# Binder substitutions at the interface with a YdhG-like protein

The target is a YdhG-like domain-containing protein from the Terrabacteria group.

Target sequence: MATKQSTKTGSAARASAKVWTEEERAAMQESARERKAASRRGSADERVEGERDVQAKIAEMPVAERVMAERIHALVGSAAPSLVPRTYYGMPAYARDGKVICFFQAASKFKVRYSTFGFQPDARIDDGEMWPVAFAVTELTAGVEARLAELVKKAAG

Starting binder sequence: SREERERAARLREQLERMLARFEREHDSDDALGLAQIIRKRIRYGDLNSEQYLQLMEFIEIFERREQ

A model of the two together, with the target as the first chain:
Amino acid sequence: MATKQSTKTGSAARASAKVWTEEERAAMQESARERKAASRRGSADERVEGERDVQAKIAEMPVAERVMAERIHALVGSAAPSLVPRTYYGMPAYARDGKVICFFQAASKFKVRYSTFGFQPDARIDDGEMWPVAFAVTELTAGVEARLAELVKKAAG
Amino acid sequence: SREERERAARLREQLERMLARFEREHDSDDALGLAQIIRKRIRYGDLNSEQYLQLMEFIEIFERREQ
């Protein structure tokens, strides 16, 4: 007969691990912190605070993804200077009037095969009856950068 | 078993309807992000019935905080 050992804390940890990956859970915790910080800040120095937050998240990335994220960050700032940097679930994001327009998801963030540059519904990239809203990005060639810059400029309106 | 697969399929359909309603009723960036994360979990298709129920409960908890 197997002897049962009581573990007072194991049940909560097991329930938590059953549905979320560690990366998903961390992202949701980041989102909660982002909401609290935003409600406390007001609107003063929003751009300065958002830039700091984004740079901190980029600095946490593995080297290859960090280099890509830095180049994309510069690209967005040049193509759409009206967008305000902020973090979105712990990812670099760029907002118009407090609404996220686009974001960069490093592959390591959710342990997936490629990094993603994505657009949210308020992005002004409508084009006929169908248009792309997310791109896998494996390398920033000159052609990729030019294409992203054009889309980001359009998305910002 | 067949019975568990059928139960999980019904719960997946229920969760998908709940997400569609959630997305229609909530347009904040946080709500949109949550919906996207949950849809990614459904897309990979390896959830059991308990996990579907946990995701539904999480949506309800999130909604109570939004009110």

All structures and binding effects here are computed rather than measured, and they may be mistaken.

## Contacts along helix 3

Trial 1 applies L32M/Q54M to the starting binder, the first parent. Binder Leu32, in helix 2, rests against target Pro121, and binder Gln54, in helix 3, against target Val19. According to the prediction, the pair makes the binder worse at holding the target, so it is dropped. No reliable bound structure emerges to show which methionine is responsible.

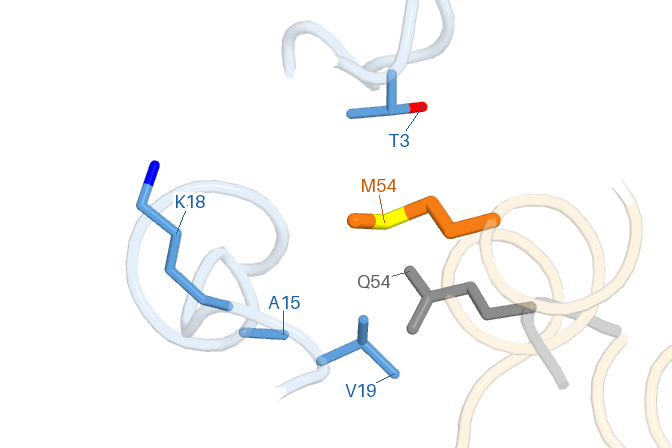
Q54M is shown near target Ala15, Lys18 and Val19, with the old side chain gray, the new one orange and target residues blue. Each close-up shows one of several predicted models, with close polar atoms joined by dashes; a bond that most other predictions lack is treated as absent in the text.

Trial 2 makes the substitution R65Q in helix 3, where binder Arg65 has no stable contact with the target. Compared with the parent, the variant shows a large gain in predicted affinity and becomes the new parent. Binder Gln65 lies against target Ala32 and hydrogen-bonds to target Arg35. The binder also shifts, its Asp29 gaining a salt bridge to target Lys99 as its Asp30 loses one to target Arg35. A neutral amide probably suits the surroundings of that arginine better than another positive charge does.

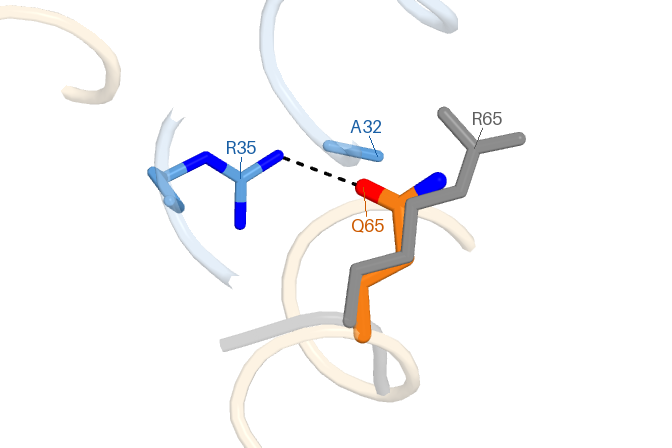
R65Q is shown with target Ala32 and Arg35.

Trial 3 tests L47V/Q54A. Binder Leu47 sits in a loop without lasting target contacts, whereas binder Gln54 touches target Val19 and makes backbone hydrogen bonds with Val19 and Trp20. The pair is expected to give a much looser binder and is not kept. The variant cannot be placed reliably, but the parent's contacts make position 54 the likelier cause.

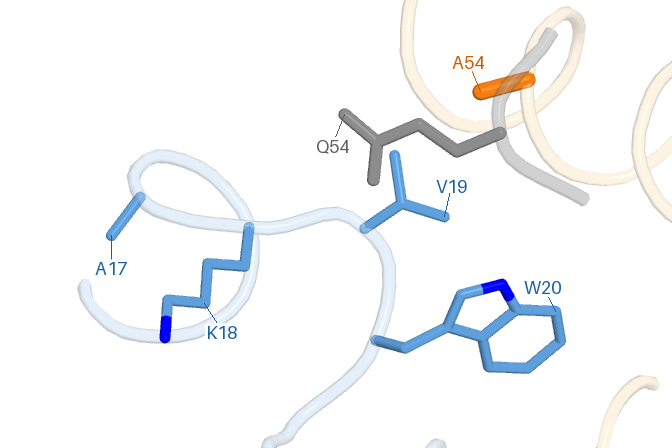
Q54A is shown with target Ala17, Lys18, Val19 and Trp20.

## The target's strands and the Val19–Trp20 loop

Trial 4 introduces D29Y/F62M. Binder Asp29, early in helix 2, forms salt bridges with target Arg86 and Lys99 and hydrogen-bonds to the backbone of target Val100. Binder Phe62, in helix 3, leans on target Met28 and Arg35. With both substitutions in place, the binder is predicted to bind far worse, and the parent stands. No dependable pose is available, so lost polar contacts at position 29 cannot be distinguished from altered packing at 62.

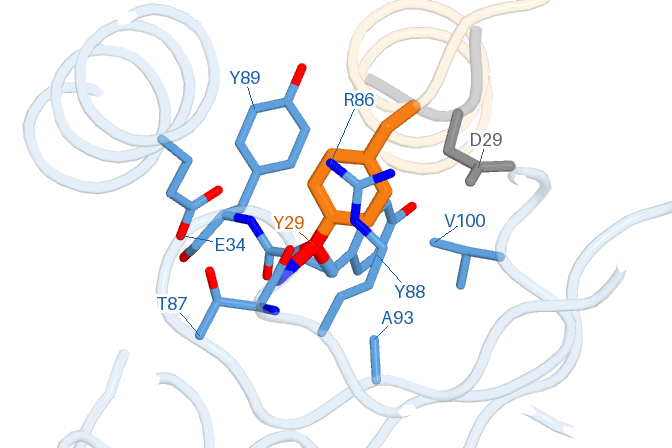
D29Y is shown with target Glu34, Arg86, Tyr88, Tyr89 and Val100.

Trial 5 makes I37T in helix 2, where binder Ile37 contacts target Trp20. The calculation points to essentially unchanged affinity, and the parent is retained. Binder Thr37 still meets the tryptophan, suggesting that a smaller branched side chain is enough to maintain this contact.

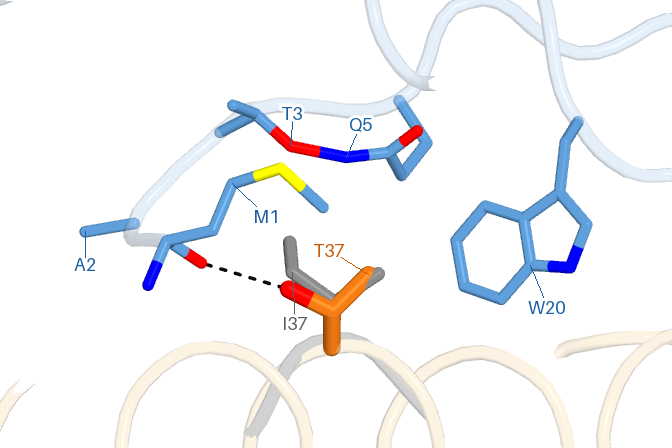
I37T is shown with target Met1, Ala2, Thr3, Gln5 and Trp20.

Trial 6 changes adjacent helix 3 residues with Q54W/L55V. Binder Gln54 hydrogen-bonds to the target's Val19–Trp20 loop, and binder Leu55 packs against both of those residues. According to the prediction, the binder becomes far worse at holding the target, and neither substitution is kept. Its bound position is uncertain. A bulky indole may fit poorly in place of the amide, or valine may be too short to replace leucine.

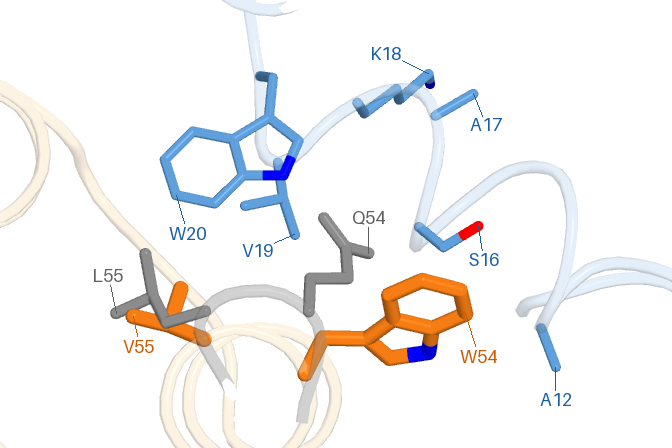
Q54W/L55V is shown with target Ser16, Ala17, Lys18, Val19 and Trp20.

Trial 7 reverses a charge in helix 2 with R41E. Binder Arg41 forms a salt bridge with target Glu24 and a hydrogen bond to the backbone of target Val19. Relative to the parent, the variant shows a large loss of computed affinity and is set aside. Although no trustworthy complex results, the chemistry suggests a reason: glutamate would face a like charge and could not donate the hydrogen bond.

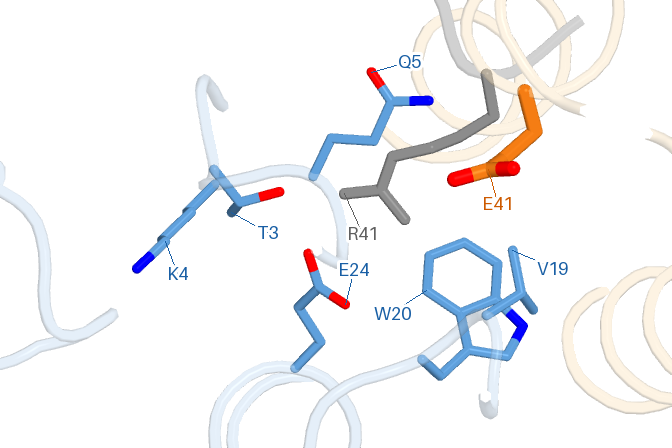
R41E is shown with target Val19, Trp20 and Glu24.

Trial 8 combines L55R/Q65K. Binder Leu55 covers target Val19 and Trp20, while binder Gln65 contacts target Ala32 and Arg35. The pair is expected to make binding much looser, so the parent stays. The model finds no convincing placement. Charge could be unfavorable at either site, against the nonpolar patch or beside the target arginine, and the trial does not separate the two.

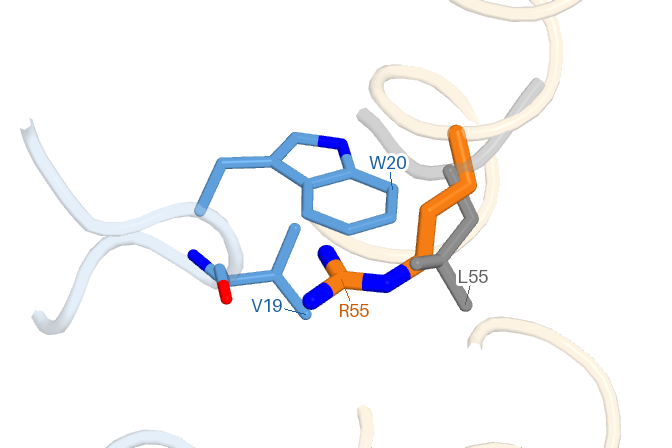
L55R is shown with target Val19 and Trp20.

Trial 9 tests D29S/I37M. Binder Asp29 pairs with target Arg86 and Lys99 and bonds to the backbone of target Val100, and binder Ile37 touches target Trp20. With this pair in place, the binder is predicted to bind better and becomes the parent. Binder Ser29 keeps the Val100 hydrogen bond without the salt bridges, and binder Met37 reaches target Met28 and Tyr89 as well as Trp20. Binder Leu34 also regains a backbone hydrogen bond to target Tyr89. Methionine's longer reach may explain the gain, though neither substitution is tested alone.

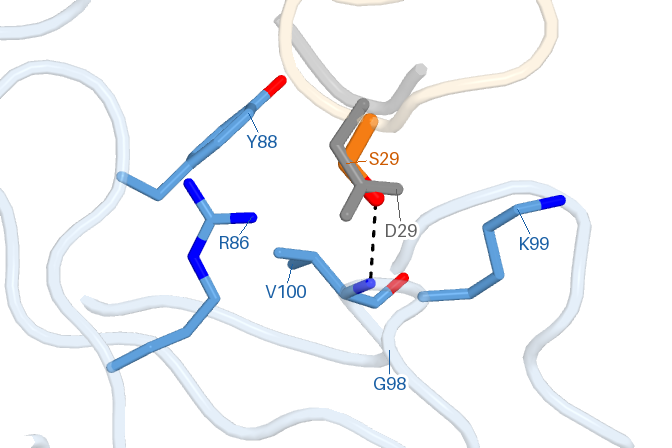
D29S is shown with target Arg86, Tyr88, Gly98, Lys99 and Val100.

## The target helix from Glu24 to Arg35 and the preceding loop

Trial 10 introduces D30L/L55F. Binder Asp30, in helix 2, hydrogen-bonds to target Ser31 and forms a salt bridge with target Arg86, but lies near the like charge of target Glu34. Binder Leu55 sits against target Val19 and Trp20. The calculation indicates a large affinity loss, and the pair is dropped. Without a reliable pose, the loss of polar contacts at position 30 and crowding at 55 both remain possible causes.

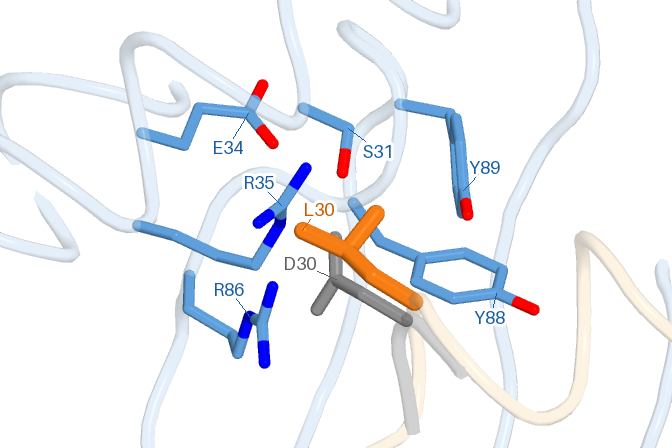
D30L is shown with target Ser31, Glu34, Arg35, Arg86 and Tyr89.

Trial 11 makes D30F/F58M. Binder Asp30 has the same polar partners, and binder Phe58, in helix 3, contacts target Trp20, Arg25 and Met28. According to the prediction, the variant holds the target far less well, leaving the parent in place. Its binding geometry is unresolved. An aromatic ring may fit poorly among the charges around position 30, but a contribution from F58M cannot be excluded.

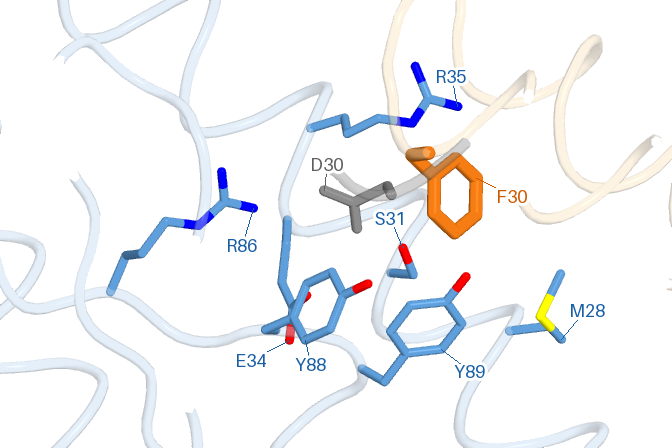
D30F is shown with target Met28, Ser31, Glu34, Arg35, Arg86 and Tyr89.

Trial 12 tests R41K/F58V. In this parent, binder Arg41 lies against target Trp20 and pairs with target Glu24, while binder Phe58 touches target Trp20, Arg25 and Met28. The variant shows a gain in predicted affinity over the parent and replaces it. Binder Lys41 keeps both contacts and adds packing against target Val19 and a hydrogen bond to its backbone. Binder Val58 still meets target Trp20 and Met28, and binder Gln54 recovers a backbone hydrogen bond to that tryptophan. Together, the smaller side chains may let the target loop settle more closely.

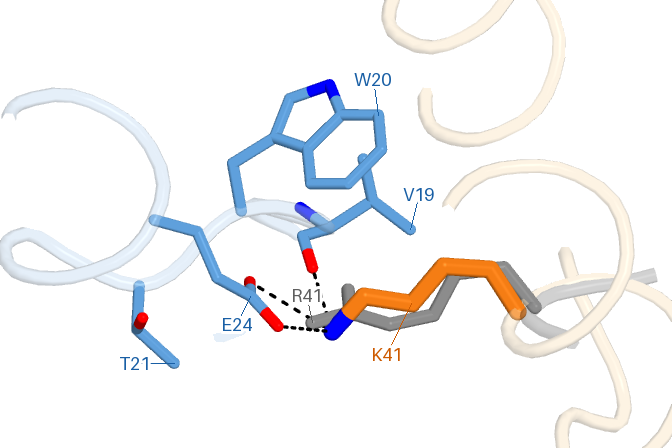
R41K is shown with target Val19, Trp20, Thr21 and Glu24.

Trial 13 applies Q51M/F62A to helix 3. Binder Gln51 touches target Ala17 and Val19 and hydrogen-bonds to the alanine's backbone, and binder Phe62 rests on target Arg35. The pair is expected to give a looser binder and is not carried forward. Binder Met51 contacts target Ser16, Lys18 and Val19 but makes no hydrogen bond, while binder Ala62 has no persistent target contact. Either loss could account for the result.

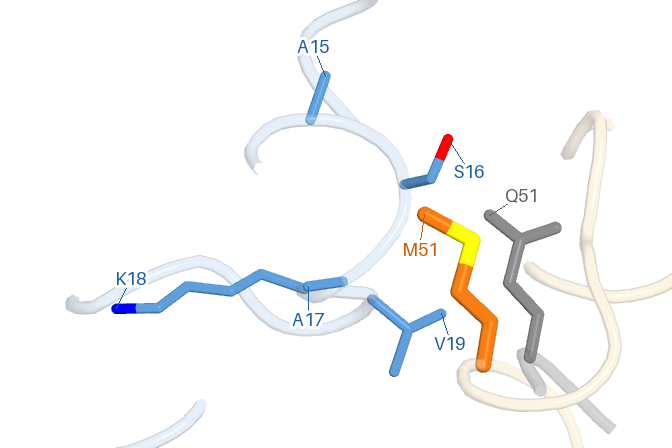
Q51M is shown with target Ser16, Ala17, Lys18 and Val19.

## Helix 2 and its flanking loops

Trial 14 introduces S29Y/G33Y. Binder Ser29 hydrogen-bonds to the backbone of target Val100, and binder Gly33 only grazes target Tyr88 and Tyr89. With both tyrosines in place, the binder is predicted to bind worse, and the parent is retained. Binder Tyr29 reaches target Gln120, Pro121 and Asp122, while binder Tyr33 settles among several target aromatic residues and bonds to target Gln105. However, hydrogen bonds to target Val100, Lys99 and Gln120 disappear, as does the one from binder Leu34 to target Tyr89. The added packing apparently fails to compensate.

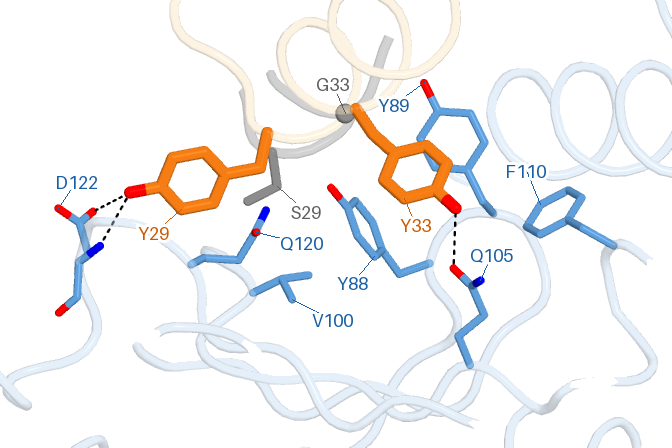
S29Y/G33Y is shown with target Tyr88, Tyr89, Val100, Gln105, Phe110, Gln120 and Asp122.

Trial 15 makes D27E/D30P. Binder Asp27, in the loop before helix 2, has a backbone hydrogen bond to target Lys99, and binder Asp30 contacts target Ser31, Arg35, Arg86 and Tyr89. The calculation suggests little effect on affinity, so the parent stays. Both positions keep their backbone hydrogen bonds, and binder Pro30 still touches target Arg35. The aspartate's bonds to target Ser31 and Arg86 thus appear dispensable, perhaps because proline suits the start of a helix and removes the repulsion from target Glu34.

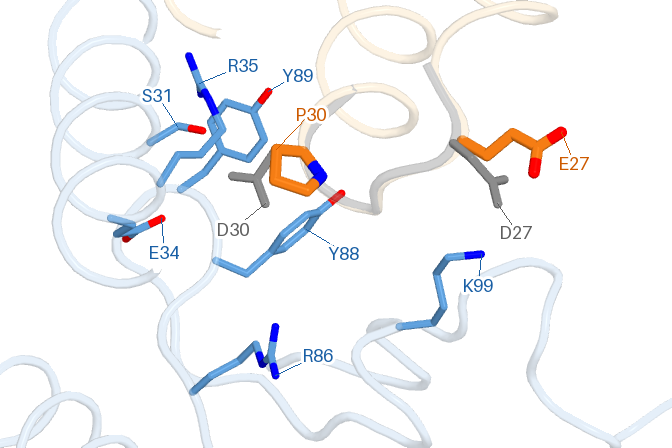
D27E/D30P is shown with target Ser31, Glu34, Arg35, Arg86, Tyr89 and Lys99.

Trial 16 tests Q36S in helix 2, where binder Gln36 hydrogen-bonds to target Gln120. According to the prediction, the binder is no better or worse at holding the target, and the substitution is not adopted. Binder Ser36 makes no lasting target contact. The lost bond probably contributes little, as is common when water can satisfy both partners.

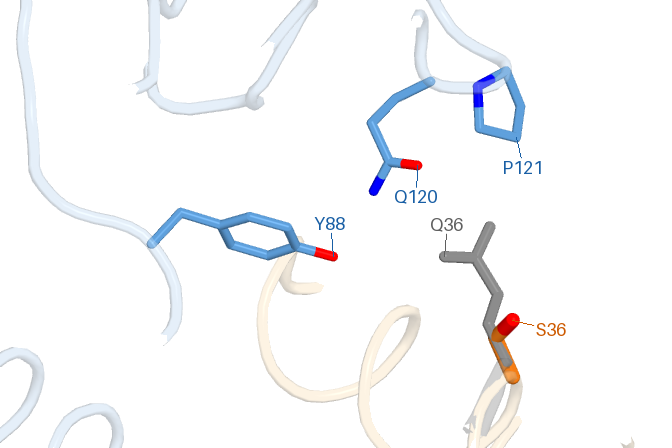
Q36S is shown with target Tyr88, Gln120 and Pro121.

Trial 17 combines S29L/N48V. Binder Ser29 bonds to the backbone of target Val100, while binder Asn48, in a loop, has no regular partner on the target. Compared with the parent, the variant shows a large loss of modelled affinity and is dropped. Binder Leu29 lies against target Lys99 and Val100 without the hydrogen bond, and binder Val48 just brushes target Ala17. Binder Asp27 and Gln54 each lose a backbone hydrogen bond as well. The missing polar group at position 29 is the likelier cause, although it is not isolated.

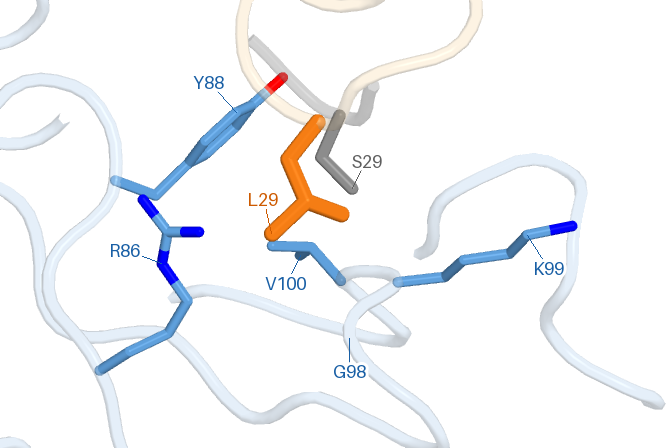
S29L is shown with target Arg86, Tyr88, Gly98, Lys99 and Val100.

Trial 18 introduces D30I/K41L. Binder Asp30 bonds to target Ser31 and Arg86, and binder Lys41 engages target Val19, Trp20 and Glu24. The pair is expected to give a far looser binder and is not kept. No reliable complex is obtained. Removing the positive charge at position 41 could explain this, in line with R41E, but isoleucine at 30 may also contribute.

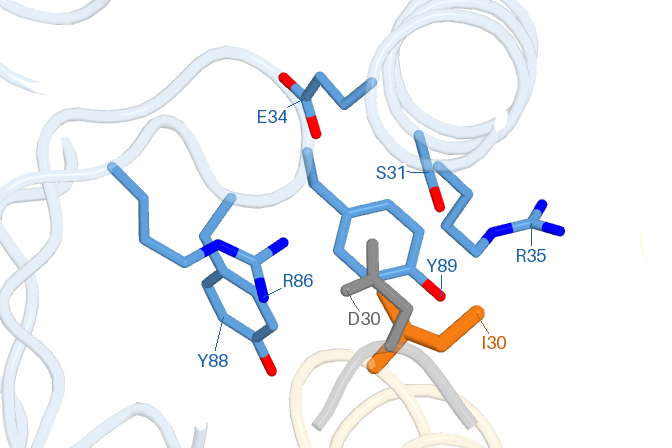
D30I is shown with target Ser31, Glu34, Arg35, Arg86 and Tyr89.

## The interface as a whole

The best design is the variant from trial 12, which carries D29S/I37M/R41K/F58V/R65Q relative to the start. It is predicted to bind far better than the starting binder, and its interface is modelled with confidence.

Final binder sequence: SREERERAARLREQLERMLARFEREHDSSDALGLAQMIRKKIRYGDLNSEQYLQLMEVIEIFERQEQ

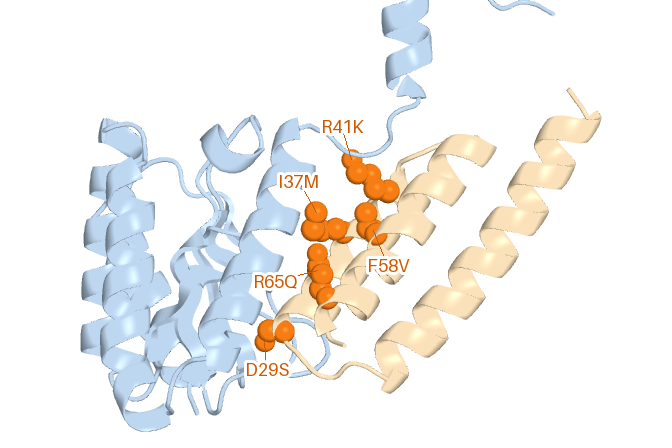
The final complex is shown with the target pale blue, the binder pale orange and the side chains that differ from the start as orange spheres.

The predictions favor a binder that surrounds target Val19 and Trp20 with nonpolar side chains while hydrogen-bonding to the nearby backbone. Binder Met37, Ile38, Leu55 and Val58 supply the packing, and binder Gln51 and Gln54 supply hydrogen bonds. Every variant that alters position 54 or 55 fares worse, although each carries two substitutions. Binder position 41 calls for a positive charge facing target Glu24, with lysine present in the best design.

Near target Arg35, the predictions favor neutral glutamine over arginine at binder position 65, the clearest gain from a single substitution, with binder Phe62 packing alongside. Binder position 29 appears to need a small polar side chain that can bond to the backbone of target Val100. Position 30 accepts aspartate or proline, and positions 27 and 36 tolerate the polar replacements tried.

The predictions argue against a negative charge at binder position 41. Less directly, because the evidence comes from paired substitutions, they also disfavor leucine at 41, large nonpolar or aromatic residues at 29 and 30, and added bulk that gains packing at the expense of backbone hydrogen bonds.